Scientist: A loop phenylalanine, with nanobody side chains gathered around it, marks this site on a putative Zn-binding protein involved in type VI secretion, from Yersiniaceae.

The target is: MTKPIIVLGDKTDHGGVVTTACSGFKSQGSLVACEGDTVVCPQHGTTVIIGHAQGFSVGGKNVAREGDQTSCGARLIARHYSLSSGR

The starting nanobody is: DVQLVESGGGLVQAGGSLRVSCAASGRTDSINVMGWFRQAPGKEREFVAAIILREDAEYYADSVKGRFTISRDSAKNTVYLQMNSLKPEDTAVYYCAASVSTGHISIDRRSSYDYWGQGTQVTVSS

A model of the two together, with the target as the first chain:
């Protein structure tokens, strides 16, 4: 029941965009975001991804997943179609 | 219950390439992460690479980044480690590991992995 991971360029329910992805993970060519990565929110300015205790981590930082919050309370939305090149 | 069997180790000259494989059997649909660790004589077992299976998300230790590639064949429940530009310091027993945890998984820590293979020896001669 794990939620999809978040990559660079994914959006939030506030219309924000993930602008850094420094986890060190790569998924199908996309850089994977983690806690502390930057989300630029049109409503709230520069915000950061808040880590959760569940899921995957590396170096003490949790990998971001769909539904994780930013510091302004936005929820991250995974961009499933961009990870499927066989369209 | 999950069983892991490594294969493909051997002797190779420095600068050469080798691919090791890890075949998983048993309750493989419960596996969330598969990883490679290695242990040189007299050293602690160290993280090499891991793949989050549902996402095909891969991560590498700095010492192997750019030289090693982790991949998988989900139809065969097999994970591979392609090792290029091998150095004598890559000489070690390479262990496959799997995590079935539904909670938190620190992919670079041995303690997050529930199942381990017996290892395959890779020897890189100068």
């Amino acid at each position: 029941m794990t939620k999809p991971i978040i990559v660079l360029g994914d959006k939030t329910d506030h219309g924000g965009v993930v602008t850094t992805a420094c986890s060190g993970f790569k998924s199908q060519g996309s850089l994977v975001a983690c806690e502390g990565d930057t989300v630029v929110c049109p409503q709230h300015g520069t915000t950061v991804i808040i880590g959760h205790a569940q899921g995957f981590s590396v170096g003490g930082k949790n990998v971001a997943r769909e539904g994780d919050q930013t510091s302004c309370g936005a929820r991250l939305i995974a961009r499933h179609y961009s990870l499927s090149s066989g369209r | 219950d999950v069983q892991l069997v490594e294969s493909g180790g051997g002797l190779v000259q420095a600068g050469g390439s080798l691919r090791v494989s890890c075949a998983a059997s048993g309750r493989t649909d419960s596996i969330n992460v598969m990883g490679w660790f290695r242990q040189a004589p007299g050293k602690e077992r160290e993280f090499v690479a891991a793949i989050i299976l549902r996402e095909d998300a891969e991560y590498y230790a700095d010492s192997v980044k750019g030289r090693f590639t982790i991949s998988r064949d989900s139809a065969k429940n097999t994970v591979y480690l392609q090792m290029n530009s091998l150095k004598p310091e890559d000489t070690a027993v390479y262990y496959c590991a799997a995590s079935v945890s539904t909670g938190h998984i620190s992919i670079d820590r041995r303690s997050s992995y529930d199942y381990w293979g017996q290892g395959t020896q890779v020897t890189v001669s100068s």

How do they meet?

Colleague: That phenylalanine is the target's F56. Along with target F25 and V58, it offers a hydrophobic surface to CDR2 and CDR3, while CDR3 also pairs with the backbone of target G55 and S57. Numbering runs sequentially along each chain, not by an antibody scheme. All structures and binding effects here are predictions, as none of these nanobodies has been made or assayed.

Scientist: What does the first trial, I52→L in the nanobody's CDR2, do?

Colleague: It ranks better and becomes the best design so far. Leucine lies against target F25 and F56, as isoleucine does. Nearby, binder E55 gains a salt bridge to target R65 and the backbone of binder D56 bonds to target S27, though binder D108 loses its hydrogen bond to target G59. The different branching may let CDR2 settle more comfortably.

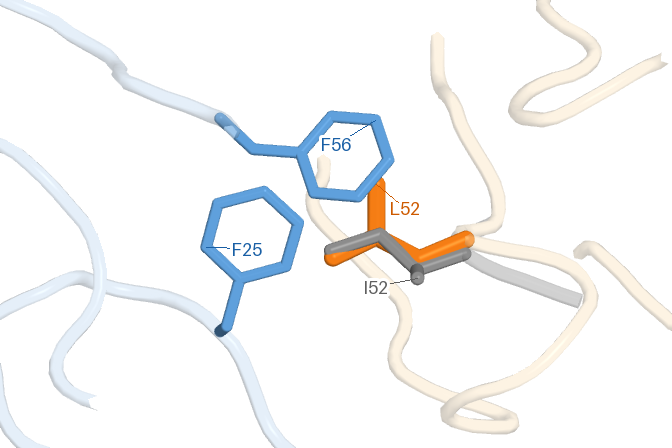
I52→L beside target F25 and F56, with the old side chain gray, the new one orange and target residues blue. Here and below, any dashes link polar atoms that lie close in one sampled model; the description keeps to bonds found in a majority of the models.

Scientist: And D108→F, in CDR3?

Colleague: It ranks far worse. Aspartate rests against target V58, but with phenylalanine the nanobody has no reliable predicted placement. A bulky ring may not suit this spot.

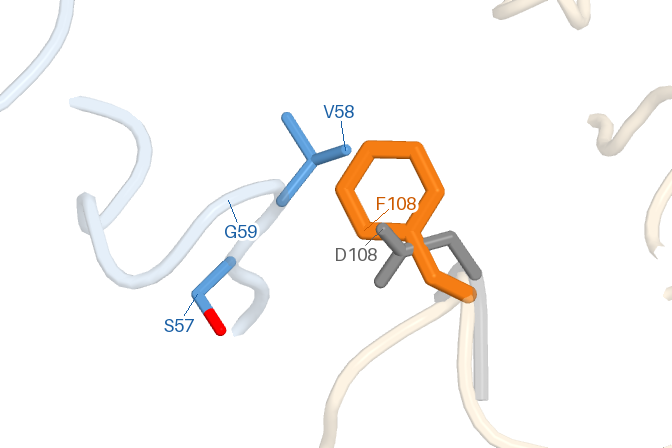
D108→F laid onto the earlier design's pose, near target S57, V58 and G59.

Scientist: What about I105→M?

Colleague: The predicted effect is neutral, so isoleucine stays. Both residues touch target F56 and form backbone hydrogen bonds with target G55 and S57. A flexible hydrophobic chain apparently serves as well as a branched one.

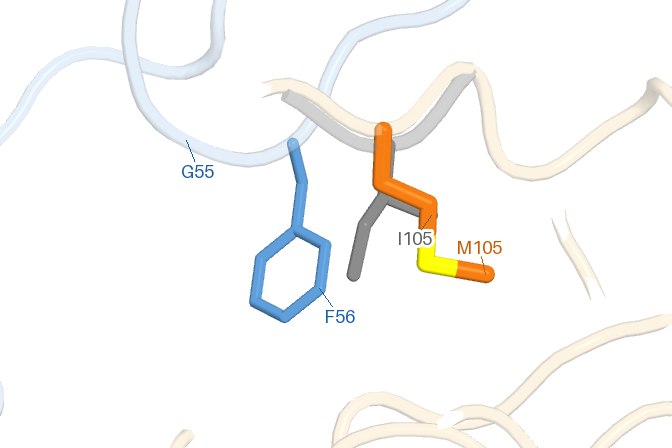
I105→M beside target G55 and F56.

Scientist: Suppose V33→A, L52→N, D56→G and A57→P come together.

Colleague: The combination underperforms badly in silico, with no dependable pose. Beforehand, binder V33 and L52 cover target F56, L52 also meets target F25, binder D56 bonds to target S27 and Q28, and binder A57 leans on S27. Lost hydrophobic cover or an altered loop shape could be responsible, but this trial cannot separate the mutations.

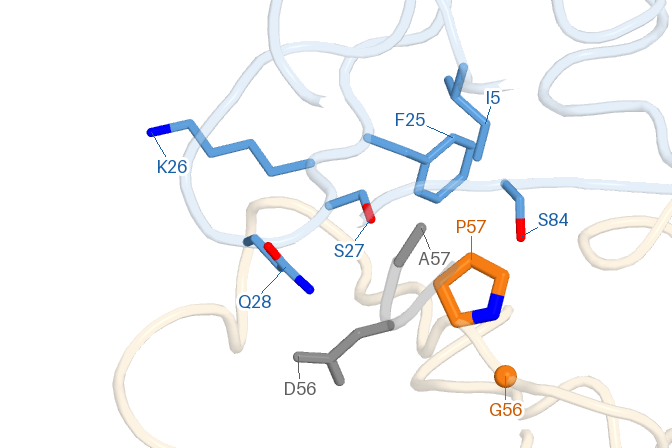
A57→P and D56→G near target K26, S27 and Q28.

Scientist: How does D108→E fare?

Colleague: It outperforms the best design so far in silico and is carried forward. Glutamate keeps the contact with target V58 and recovers the hydrogen bond to the backbone of target G59. Its extra methylene probably gives the carboxylate the reach it needs.

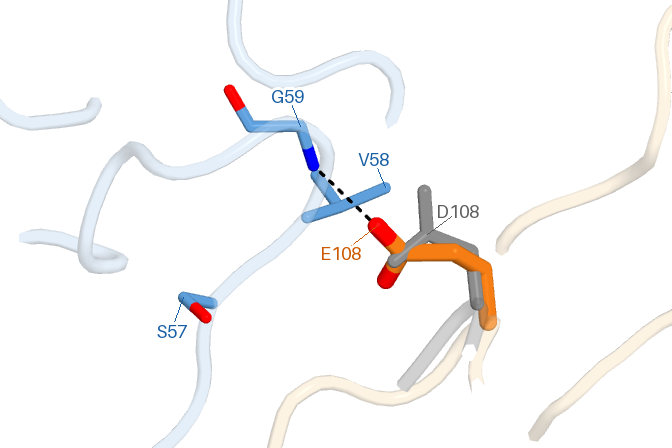
D108→E beside target S57, V58 and G59.

Scientist: What happens with Y59→F in CDR2?

Colleague: The predicted effect is strongly negative. Tyrosine lies across target G24, F25 and V58; without its hydroxyl, the ring trades G24 for target V63. Binder N32 also loses target F56, binder L52 loses target F25, and binder D56 loses its backbone bond to target S27. The hydroxyl may help position the ring, though it shows no hydrogen bond to the target.

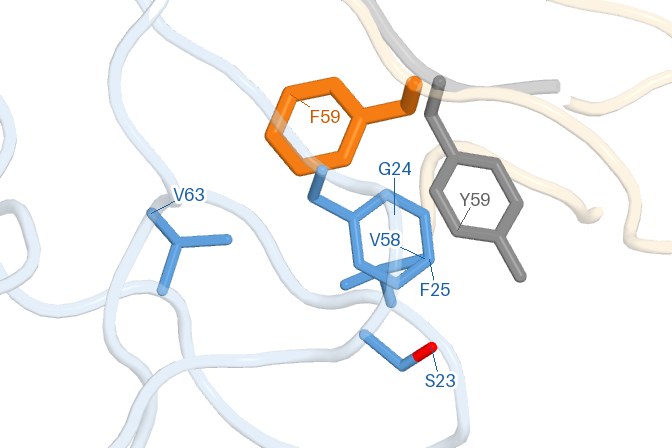
Y59→F among target G24, F25, V58 and V63.

Scientist: And R54→S?

Colleague: That ranks worse. Arginine bonds to the backbone of target M1 and rests on target T2, whereas the short serine only grazes T2. The backbone bond from binder D56 to target S27 disappears too.

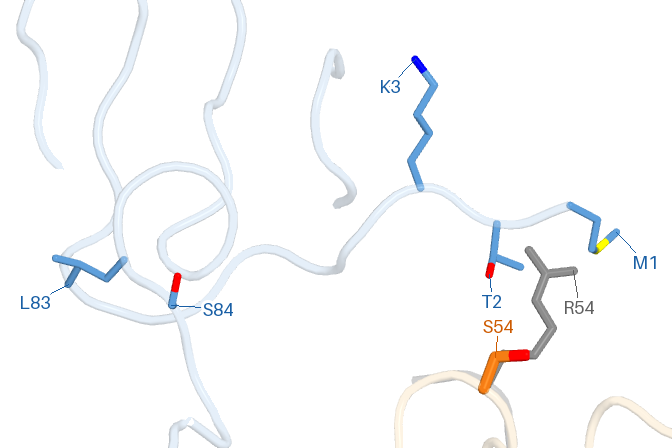
R54→S near target M1, T2 and K3.

Scientist: What does R54→Q do at the same position?

Colleague: It ranks about level, and arginine stays. Glutamine makes no lasting target contact, so arginine's hold on the target's N-terminus looks dispensable. Serine's setback may instead reflect an effect on the CDR2 loop.

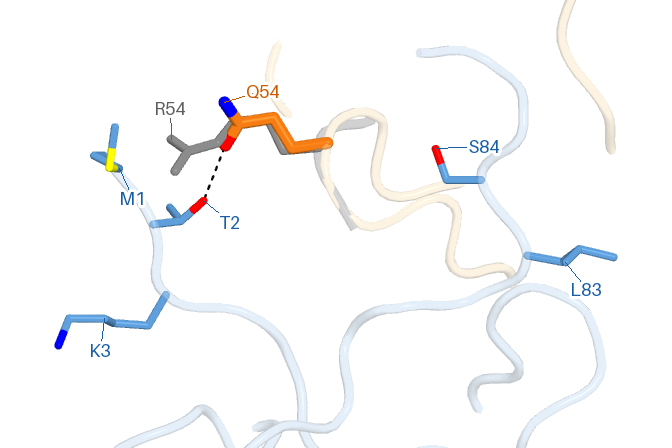
R54→Q near target M1, T2 and K3.

Scientist: How about Y59→W?

Colleague: It underperforms by a wide margin in silico. Tryptophan still meets target G24, F25 and V58, but binder N32 leaves target F56 and binder D56 loses its backbone bond to target S27. The larger ring may be accommodated at the expense of other contacts.

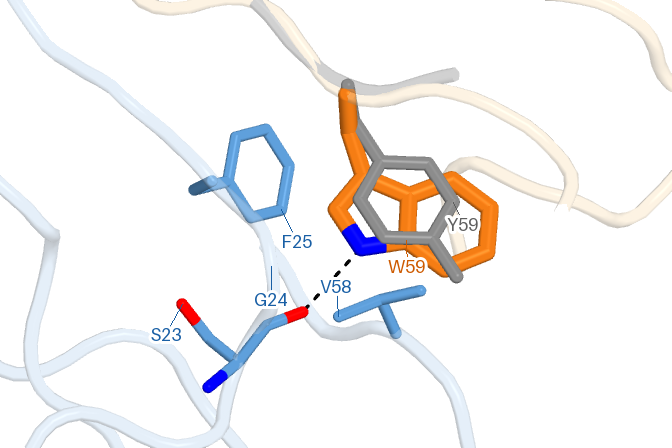
Y59→W beside target G24, F25 and V58.

Scientist: And Y59→V?

Colleague: This also ranks far worse. Valine keeps target F25 and V58 but misses G24. Binder N32 loses target F56 and binder I107 loses target F25, although binder H104 gains a bond to the backbone of target G55. A small branched group seems unable to fill tyrosine's space.

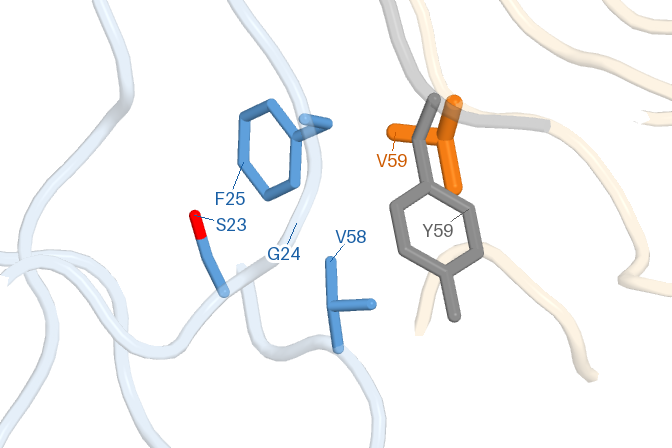
Y59→V beside target G24, F25 and V58.

Scientist: What comes of I105→Y?

Colleague: Its predicted effect is negative. The backbone pairing and the contact with target F56 survive, but binder H104 shifts from target S57 to A53, giving up a hydrogen bond. Binder E55 stops packing against target R65, while binder R54 gains a bond to target T2. Since methionine is tolerated, the rigid ring's bulk may be what unsettles the surroundings.

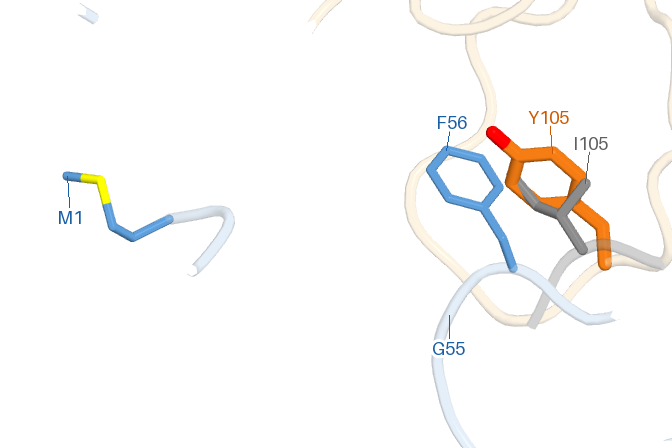
I105→Y near target M1, G55 and F56.

Scientist: Take N32→T, V33→L, E55→D and D114→N together. What is the result?

Colleague: The set ranks better, and all four mutations enter the best design so far. In CDR1, T32 only brushes target F56, which asparagine lay against, while the larger L33 maintains valine's contact with that ring. Binder D55 retains glutamate's contact with target I5, backbone bond to target S27 and salt bridge to target R65, though it no longer packs against R65. Binder position 114 has no stable target contact either way, and binder H104 picks up target A53. No single mutation can take the credit.

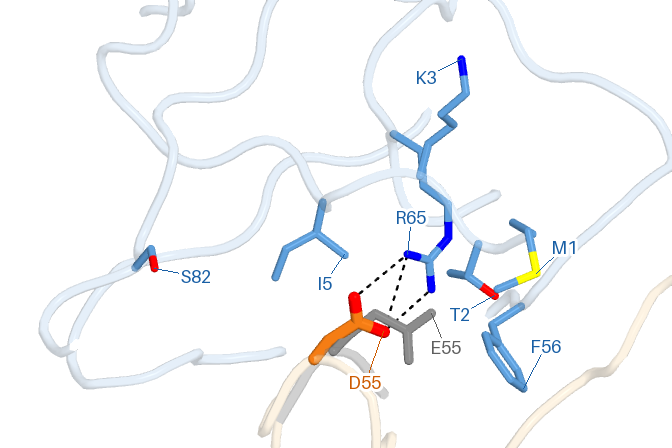
E55→D near target I5, F56 and R65.

Scientist: What does L52→N do alone?

Colleague: The predicted effect is severely negative. Leucine spans target F25 and F56, whereas the asparagine variant has no trustworthy pose. The side chains are similar in size, suggesting that a polar amide is ill suited to those rings. It could also account for the earlier combination containing it, without clearing the other mutations there.

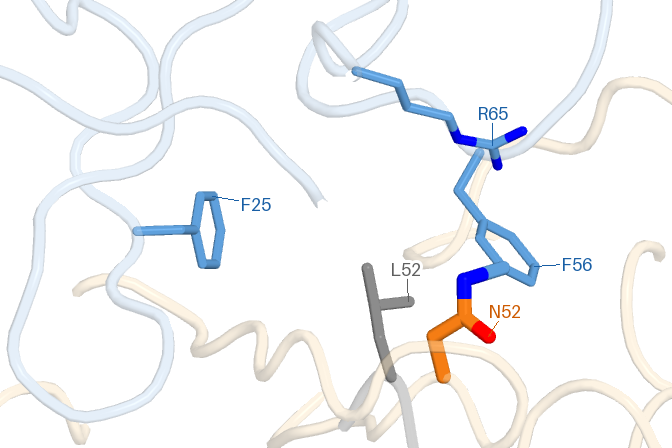
L52→N near target F25, F56 and R65.

Scientist: And T32→F in CDR1?

Colleague: It ranks much worse. Phenylalanine presses against target F56, which threonine hardly reaches, so the contacts do not explain the drop.

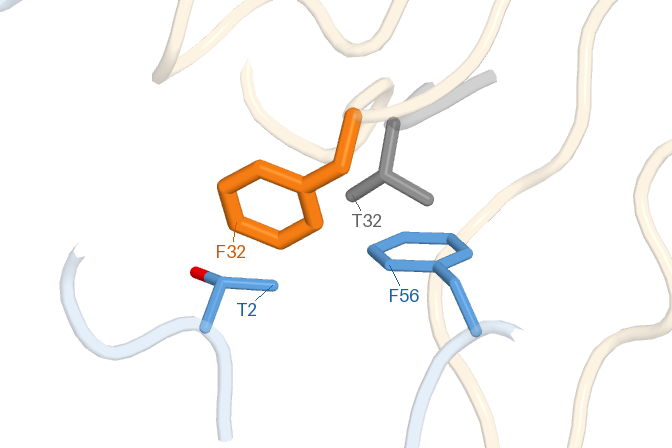
T32→F near target T2 and F56.

Scientist: How does I107→V compare?

Colleague: It performs about equally in silico, and isoleucine is retained. One carbon shorter, valine loses target V58 but keeps target F25 and F56 and the backbone pairing with target S57. Those seem to be sufficient.

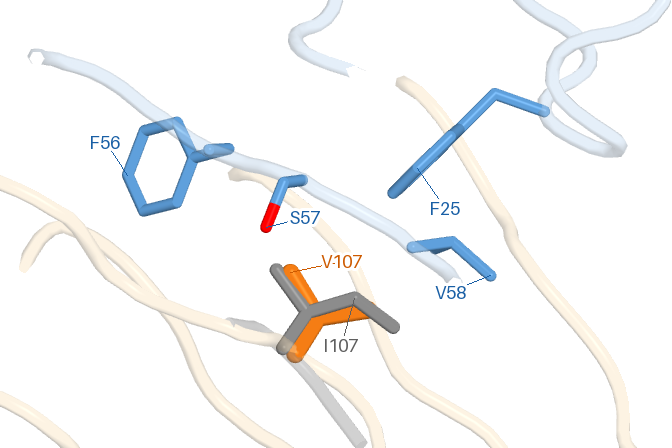
I107→V among target F25, F56, S57 and V58.

Scientist: What about D55→P?

Colleague: It underperforms heavily in silico. Proline still touches target I5, but the salt bridge to target R65 and the backbone bond to target S27 are gone. Proline has no charge, lacks a backbone NH and restricts the loop, any of which could matter.

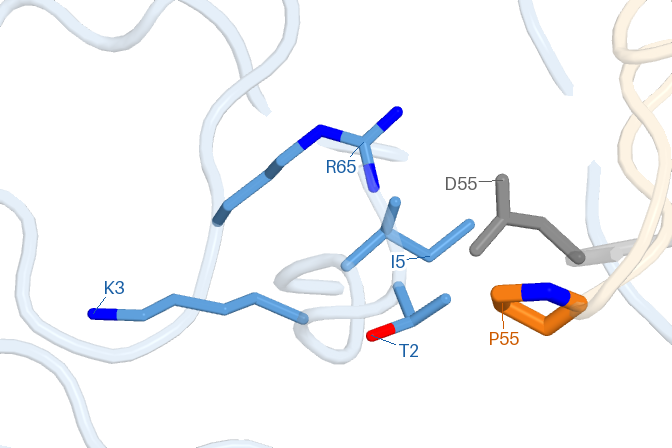
D55→P near target I5 and R65.

Scientist: And L52→G?

Colleague: That ranks far worse. Glycine leaves no side chain to cover target F25 and F56, and no convincing pose emerges. Alongside asparagine, this suggests that the position needs both bulk and hydrophobicity.

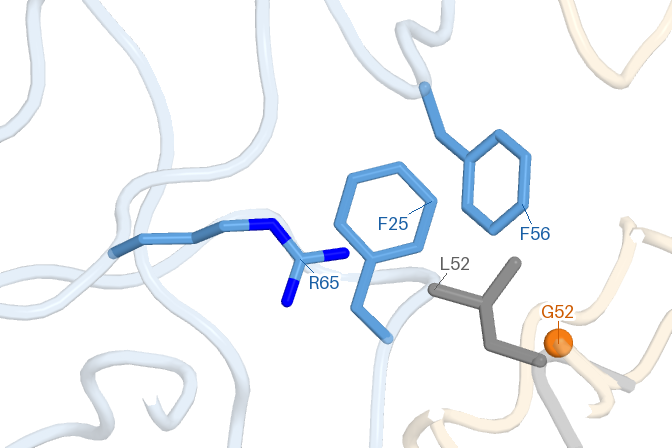
L52→G near target F25, F56 and R65.

Scientist: How does Y59→F behave in the present best design so far?

Colleague: The predicted effect is negative, though less so than before. The ring again exchanges target G24 for V63. Binder L52 and I107 both lose target F25, and I107 also trades target V58 for S57. Binder D55 gains a bond to the backbone of target I5, which apparently does not offset the thinner hydrophobic cover.

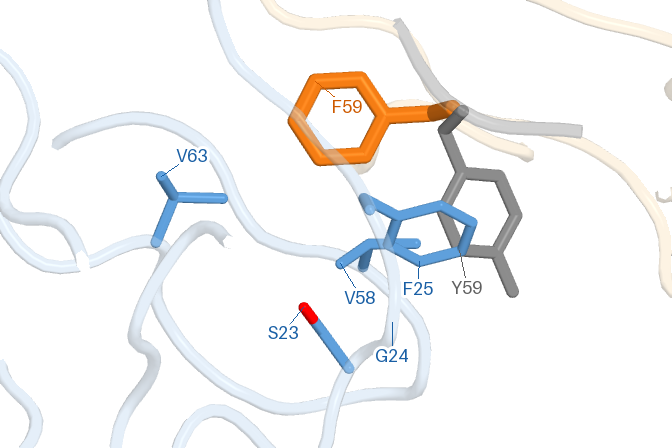
Y59→F in the updated design, among target G24, F25, V58 and V63.

Scientist: Which design is best overall?

Colleague: The one carrying I52→L, D108→E, N32→T, V33→L, E55→D and D114→N. It ranks far better than the start, and its interface is predicted with confidence.

Its sequence is: DVQLVESGGGLVQAGGSLRVSCAASGRTDSITLMGWFRQAPGKEREFVAAILLRDDAEYYADSVKGRFTISRDSAKNTVYLQMNSLKPEDTAVYYCAASVSTGHISIERRSSYNYWGQGTQVTVSS

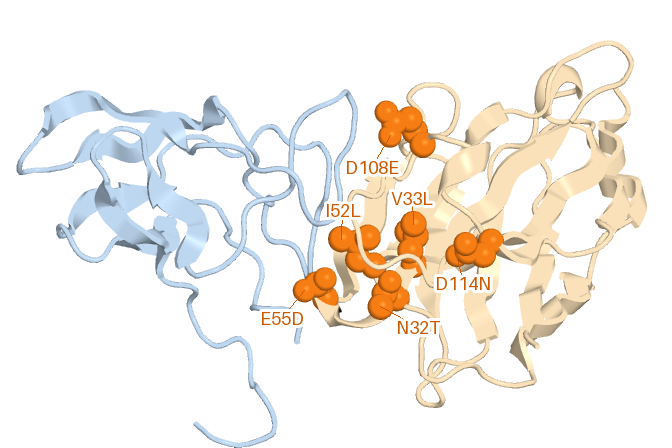
The whole final complex, with the target pale blue, the binder pale orange and side chains that differ from the start as orange spheres.

Scientist: So what does this target want from a binder?

Colleague: The predictions favor aliphatic cover for target F25 and F56, supplied by binder L33, L52, I105 and I107. Leucine leads the residues tried at binder position 52, while 105 tolerates methionine and 107 valine. Binder position 59 favors tyrosine, lying across target G24, F25 and V58.

Around that core, the modelled interface relies on backbone pairing: binder G103, I105 and I107 with target G55 and S57, and binder E58 with target K26. Binder H104 and S106 add hydrogen bonds to target S57. An acid is favored at binder position 55, facing target R65, and glutamate at 108, reaching the backbone of target G59. Binder position 54 accepts arginine or glutamine.

In the binder, the predictions disfavor asparagine or glycine at 52, serine at 54, proline at 55, replacing the tyrosine at 59 even with phenylalanine, and the aromatic rings tried at 32, 105 and 108.